Minibinder design against an archaeal molybdopterin synthase sulfur carrier subunit

The target was the molybdopterin synthase sulfur carrier subunit from Archaea.

Target sequence: MKITVKFFSEHRKVIGKEKIEMNISRDTKISDVLNILTEEYPELDKLRRSTLVSLNHEYTEMNKILKENDELAFFPPVGGG

Starting binder sequence: EINLKSVTLVLEYPDGKIEEETVPSSYAKVAQEDEYLMIQIFDEKGDAQRRGVFAKNNPKLAVLVDVKKDGELDQSNPIKILSAKIEKQ

Here is the predicted structure of the unmutated complex.
């Protein structure tokens, strides 16, 4: 199934994109998406703590299971300059 | 990142109490990207105390969240941001 992931601030710098589309399996959690991305972009690991997440424009916890056409946004901490 | 003098937040706590806080730039950083204000509040030691995101037209994402001692977000008691007002230097 397909989801959209948006990035801001330091996440944009690390990934080089404002948003991506991902194909994920059924029962994938938001935290699993962040794990997958961190494997490809190891610099994300230092930003994972204090990262705030939204699902379909709503603040949510990392343990939510994703559905077809969901939109995630990851908001990294401010303070790195 | 905004050249910040202060940020004034109107906050609704989980118990329903509403308070206004003005946080000077010595204890806050704010960045704006697209429609979002990304907010970081620090304690007197310079450690992260709270993290927030605010969008004027999106009250369901307008939250301020405590940062635990280990740096993880404490998602059990999010604070609602009812308004955020930036004063620039």
């Amino acid at each position: 199934m397909k989801i959209t992931v948006k990035f801001f601030s330091e996440h944009r710098k690390v990934i080089g994109k404002e948003k991506i589309e991902m194909n994920i399996s059924r029962d994938t959690k938001i935290s699993d998406v962040l794990n997958i991305l961190t494997e490809e972009y190891p610099e994300l690991d230092k930003l994972r703590r204090s990262t705030l997440v939204s699902l379909n424009h709503e603040y949510t916890e990392m343990n939510k299971i994703l559905k077809e056409n969901d939109e995630l946004a990851f908001f990294p901490p401010v303070g790195g300059g | 990142e905004i050249n910040l003098k202060s940020v004034t937040l109107v906050l609704e706590y989980p118990d329903g109490k509403i308070e206004e806080e003005t946080v000077p730039s010595s204890y806050a950083k704010v960045a704006q990207e697209d429609e979002y204000l990304m907010i970081q509040i620090f304690d007197e030691k310079g450690d992260a105390q709270r993290r927030g995101v605010f969008a004027k037209n999106n009250p369901k994402l307008a939250v301020l969240v405590d940062v635990k001692k280990d740096g993880e977000l404490d998602q059990s008691n999010p604070i609602k941001i009812l308004s955020a007002k930036i004063e620039k230097q």

All structures and binding effects described here were predicted by computation, and none was measured.

Round 1 tested Q40E, in the binder's fourth strand, and predicted binding was unchanged. Gln40 had rested against the target's Val78. Glutamate kept that contact and added a hydrogen bond to the valine's backbone, but the cost of taking a charged group out of water may have offset the gain. The starting sequence remained the best design so far.

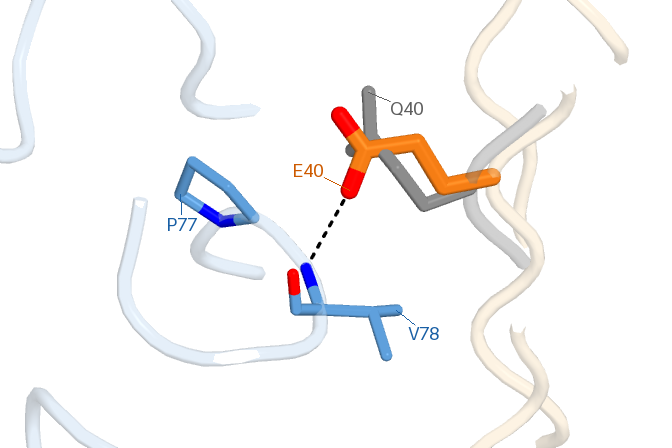
Q40E beside the target's Pro77 and Val78, with the old side chain in gray, the new one in orange and target residues in blue. The close-ups each come from a single predicted structure, whose polar contacts are dashed; only those that persist from model to model count as bonds in the text.

In round 2, the loop mutation D70N was predicted to be harmless, without being an improvement. Both aspartate and asparagine hydrogen-bonded to the target's Arg49 through the binder's backbone, an interaction that needs no side-chain charge. Asp70 was kept.

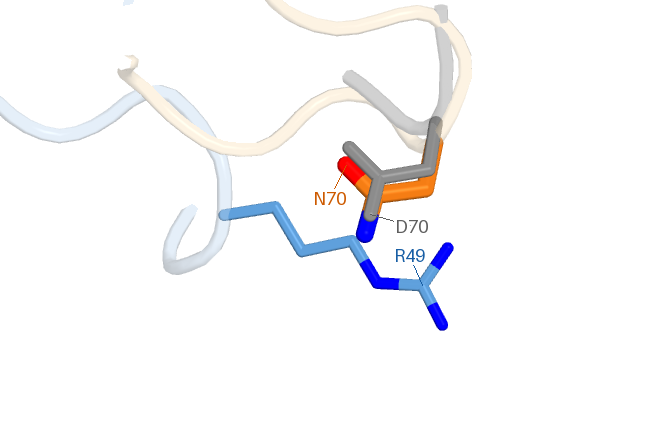
D70N and the target's Arg49.

G71Q, in the binder's seventh strand, left predicted affinity about level in round 3. Gly71 had made backbone hydrogen bonds with the target's Ser50, whereas glutamine only grazed the target's Arg49. The binder's Asp34 also lost its salt bridge to the target's Arg12, while the binder's Gln75 gained hydrogen bonds to the target's Tyr59. Losses and gains may have balanced, and the mutation was not adopted.

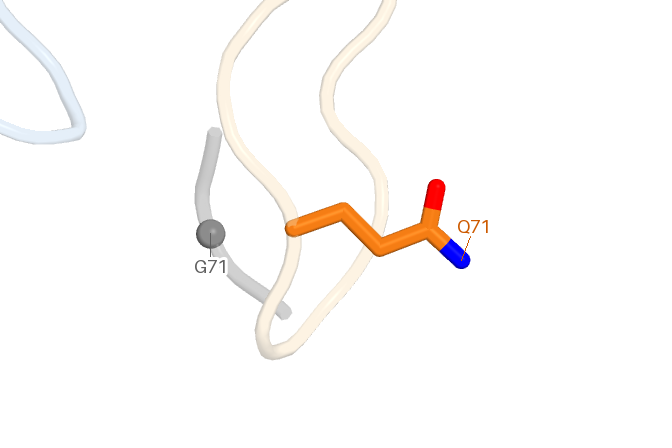
G71Q, with the old binder laid onto the new pose and no target residue near enough to draw.

Round 4 introduced L61Y, which came out behind in the prediction. Leu61, in a binder loop, had nestled against the target's Ser54, Tyr59 and Phe75. Tyrosine reached the target's Val53 and Glu58 as well, but the binder's neighboring Lys60 lost its backbone hydrogen bond to Tyr59, and contacts from the binder's Met38 and Val65 dropped away. The larger ring probably pushed its surroundings out of position, so touching more of the target did not mean fitting it better. Leucine stayed.

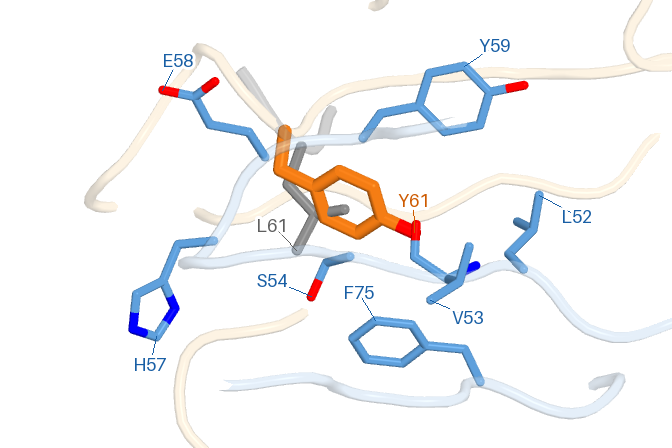
L61Y among the target's Leu52, Val53, Ser54, His57, Glu58, Tyr59 and Phe75.

With E33Q in round 5, predicted binding was unchanged. Glu33, in the binder's third strand, had touched the target's Phe8, hydrogen-bonded to the backbone of Ser9 and formed a salt bridge with Arg12. Glutamine preserved the first two interactions and still lay against Arg12. The charge seemed dispensable, perhaps because the binder's Asp34 also paired with that arginine. Glu33 was retained.

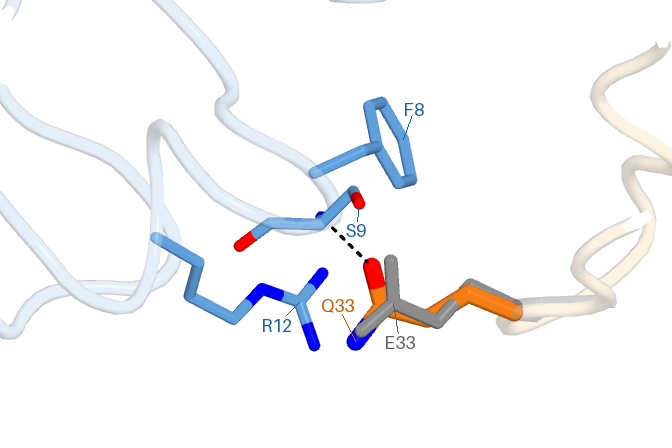
E33Q with the target's Phe8, Ser9 and Arg12.

Round 6 tried V65L, in the binder's sixth strand, with no real shift in predicted affinity. Valine had contacted the target's Tyr59, and the longer leucine extended to the target's Leu52 too. There appeared to be room for a larger hydrophobic side chain but little reward for it, and valine was kept.

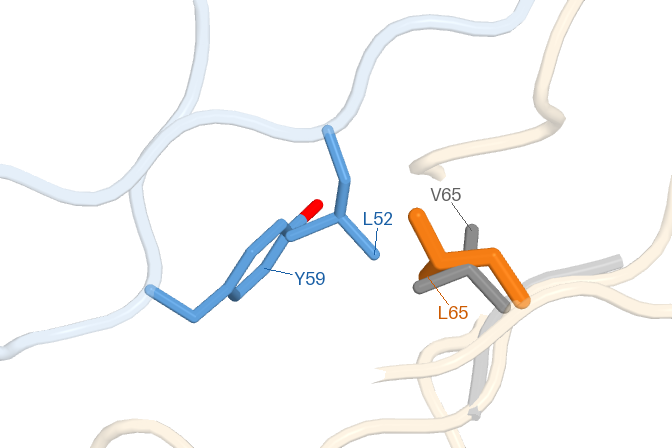
V65L next to the target's Leu52 and Tyr59.

The round 7 mutation, Y27L, was predicted to be neither helpful nor harmful. Neither side chain at this binder loop position made lasting contact with the target, which probably explains why losing the ring mattered so little. It was not carried forward.

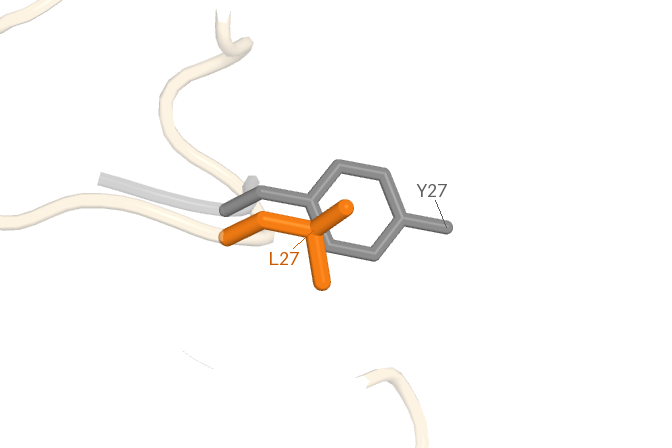
Y27L, with no target residue close enough to be shown.

In round 8, A31M finished level with the best design so far in the prediction. Ala31, in the binder's third strand, had touched the target's Val78, and methionine spanned both Val78 and Ser9. The added contact may have been too small to repay the cost of holding a flexible side chain still. Alanine remained.

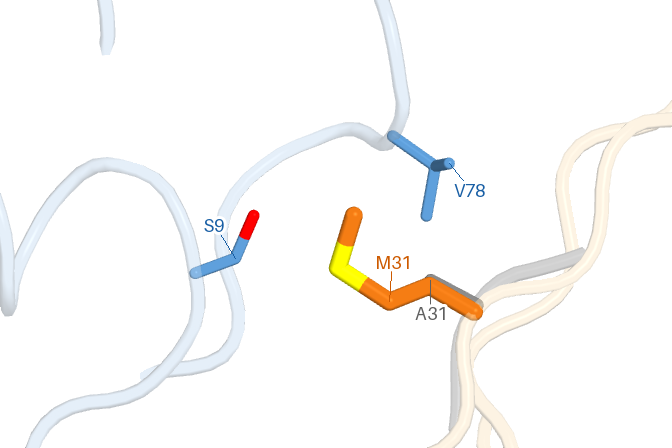
A31M with the target's Ser9 and Val78.

Predicted binding was unchanged by K69D in round 9. The mutation reversed a charge in a binder loop, but neither lysine nor aspartate engaged the target consistently. A hydrogen bond appeared elsewhere, from the binder's Gln40 to the backbone of the target's Val78, with no evident benefit. Lys69 was left in place.

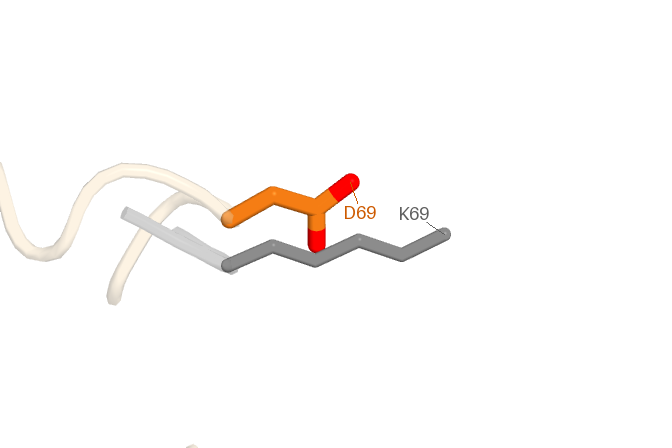
K69D, with no target residue within drawing range.

Round 10 tested L73V, in the binder's seventh strand, and predicted affinity held steady. Like leucine, valine lay against the target's Ser50 and Leu52, and it added a backbone-to-backbone hydrogen bond with Arg49. In exchange, the binder's Val53 lost touch with the target's Leu52, and the binder's Val65 with the target's Tyr59. Either aliphatic residue seemed to serve, and the starting sequence was still the best design so far.

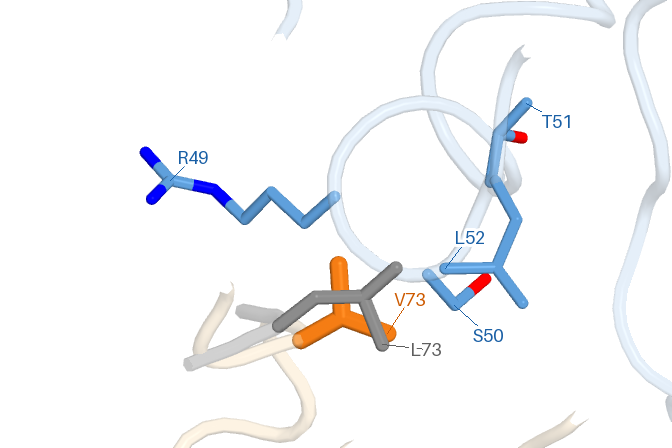
L73V alongside the target's Arg49, Ser50, Thr51 and Leu52.

R51Q, in the binder's fifth strand, came out ahead in the prediction in round 11. Arg51 had hydrogen-bonded to the backbones of the target's Ser50, Phe75 and Pro76 and leaned on Ser50 and Pro77. Glutamine kept only the Ser50 hydrogen bond and the Pro77 contact. Meanwhile, the binder's Asp70 and Glu72 formed salt bridges with the target's Arg49, and the binder's Leu73 reached the target's Thr51. A shorter, neutral side chain may have spared the interface a partly buried charge and let the acidic residues settle around Arg49. This became the best design so far.

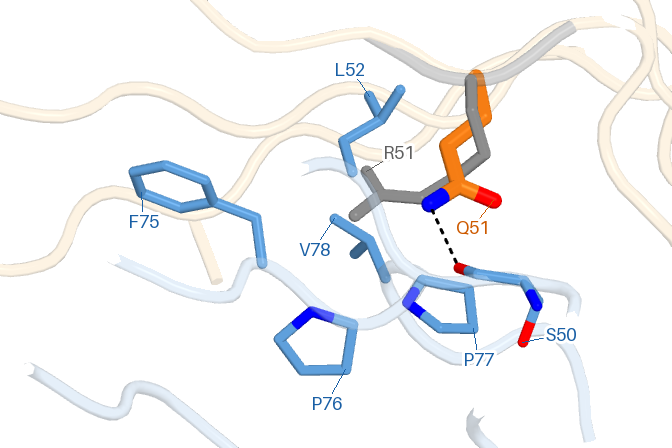
R51Q with the target's Ser50, Leu52, Phe75, Pro76, Pro77 and Val78.

Round 12 changed the same position with Q51L, and predicted affinity fell. Leucine touched the target's Ser50 but could not hydrogen-bond to its backbone, and it missed Pro77. The salt bridge from the binder's Glu72 to the target's Arg49 was lost too. A nonpolar side chain likely left the target's backbone without a partner here, and Gln51 was kept.

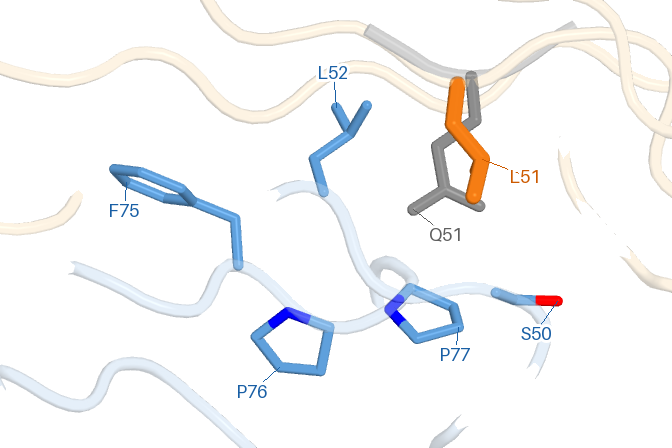
Q51L with the target's Ser50, Leu52, Phe75, Pro76 and Pro77.

In round 13, the loop mutation Q75V made no appreciable difference to predicted binding. In the best design so far, the binder's Gln75 hydrogen-bonded to the target's Tyr59, whereas valine made only glancing contact with Tyr59 and Glu61. That bond apparently contributed little, as is common when water can take its place. The mutation was set aside.

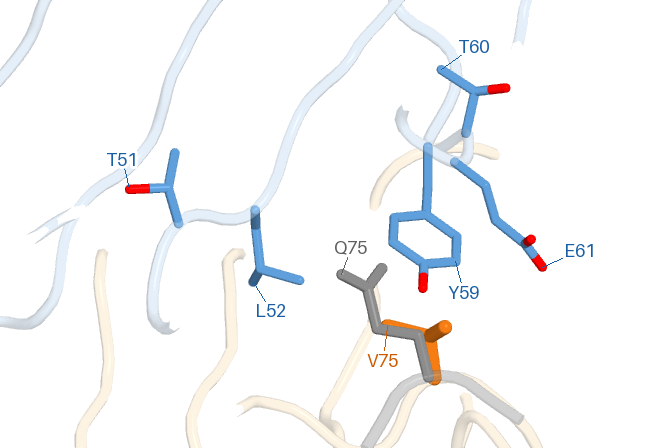
Q75V near the target's Thr51, Leu52, Tyr59, Thr60 and Glu61.

P78A, tested in round 14, was predicted to be harmless but no better. The binder's loop residue Pro78 had sat against the target's Tyr59, which the smaller alanine hardly reached. The binder's Met38 picked up contacts with the target's Ser9 and Pro76, so either these compensated or the proline contact was minor. Proline was retained.

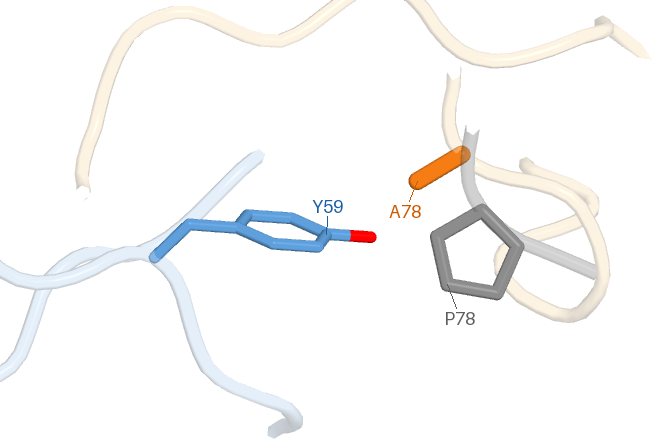
P78A and the target's Tyr59.

Round 15 introduced N58S, and predicted binding was improved. Asn58, in a binder loop, had hydrogen-bonded to the backbone of the target's His57, which serine only brushed. The binder's Met38 gained contact with the target's Pro76 and the binder's Ala31 lost the target's Val78, but the same shifts had accompanied Q75V without benefit. The contacts therefore did not explain the gain. N58S joined R51Q in the best design so far.

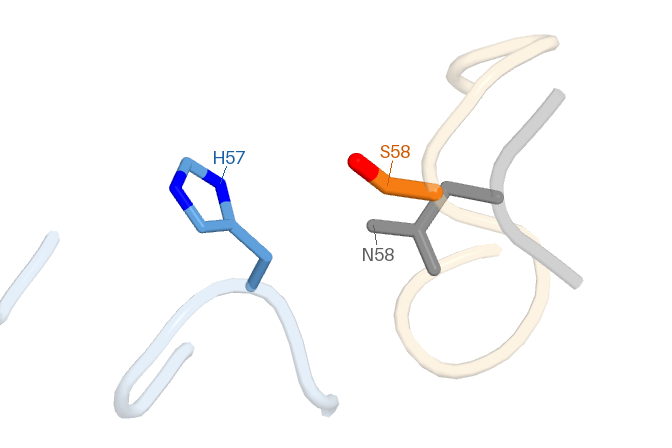
N58S and the target's His57.

With Q51I in round 16, predicted affinity fell sharply. Like leucine, isoleucine touched the target's Ser50 but gave up the hydrogen bond to its backbone and the Pro77 contact. Farther away, the binder's Asp34 and Met38 lost contact with the target's Phe8, and the binder's Tyr36 lost a hydrogen bond to the target's His57. Branching close to the backbone may have added a poor fit to the missing polar group, although isoleucine and leucine were tested in slightly different designs. Gln51 stayed.

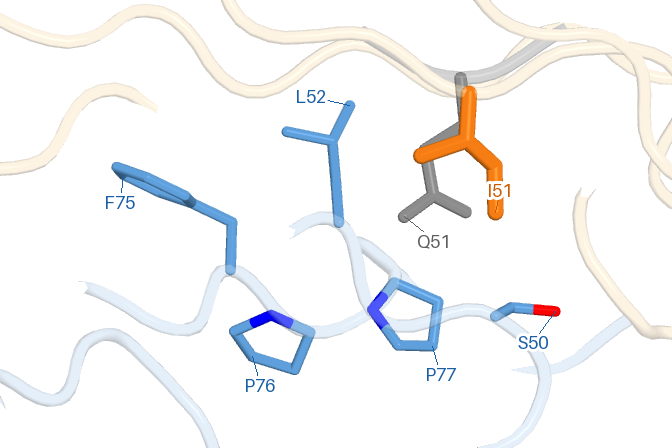
Q51I with the target's Ser50, Leu52, Phe75, Pro76 and Pro77.

The best design overall carried R51Q + N58S. It came out far ahead of the starting design in the prediction, and its interface was modelled with confidence.

Final binder sequence: EINLKSVTLVLEYPDGKIEEETVPSSYAKVAQEDEYLMIQIFDEKGDAQRQGVFAKNSPKLAVLVDVKKDGELDQSNPIKILSAKIEKQ

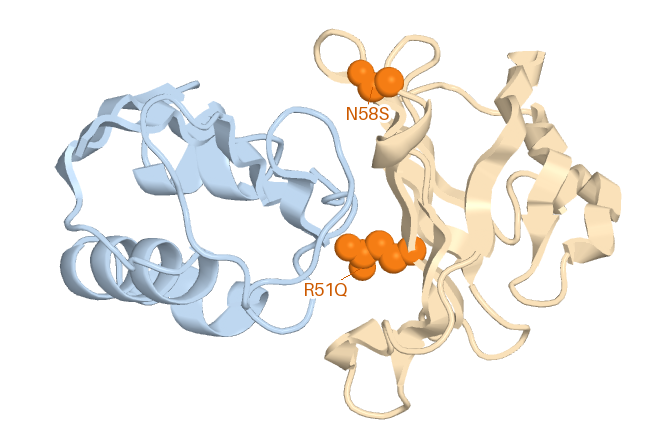
The final complex, with the target in pale blue, the binder in pale orange and the side chains that differ from the start as orange spheres.

The predictions favored a binder that covered the target's hydrophobic surface with well-fitting side chains. The binder's Tyr36, Met38, Val53 and Leu61 gathered around the target's Phe75, with the first two also covering Phe8. Its Leu61 and Val63 met the target's Tyr59, and its Val65 and Leu73 met the target's Leu52. Polar contacts completed the interface, pairing the binder's Glu33 and Asp34 with the target's Arg12, its Asp70 and Glu72 with the target's Arg49, and its Lys60 with the target's Glu58 and the backbone of Tyr59. Many of these binder positions were never mutated, so their roles rested on the modelled contacts alone.

The clearest predicted preference was at binder position 51, for a neutral polar side chain able to hydrogen-bond to the backbone of the target's Ser50 while touching Pro77. Glutamine was favored over arginine, and leucine and especially isoleucine were choices to avoid. The predictions also favored the small serine over asparagine at binder position 58, and leucine over the bulkier tyrosine at 61. Extra hydrophobic bulk at binder positions 31 and 65, added charge at 40 and mutations away from the contact surface brought no predicted gain.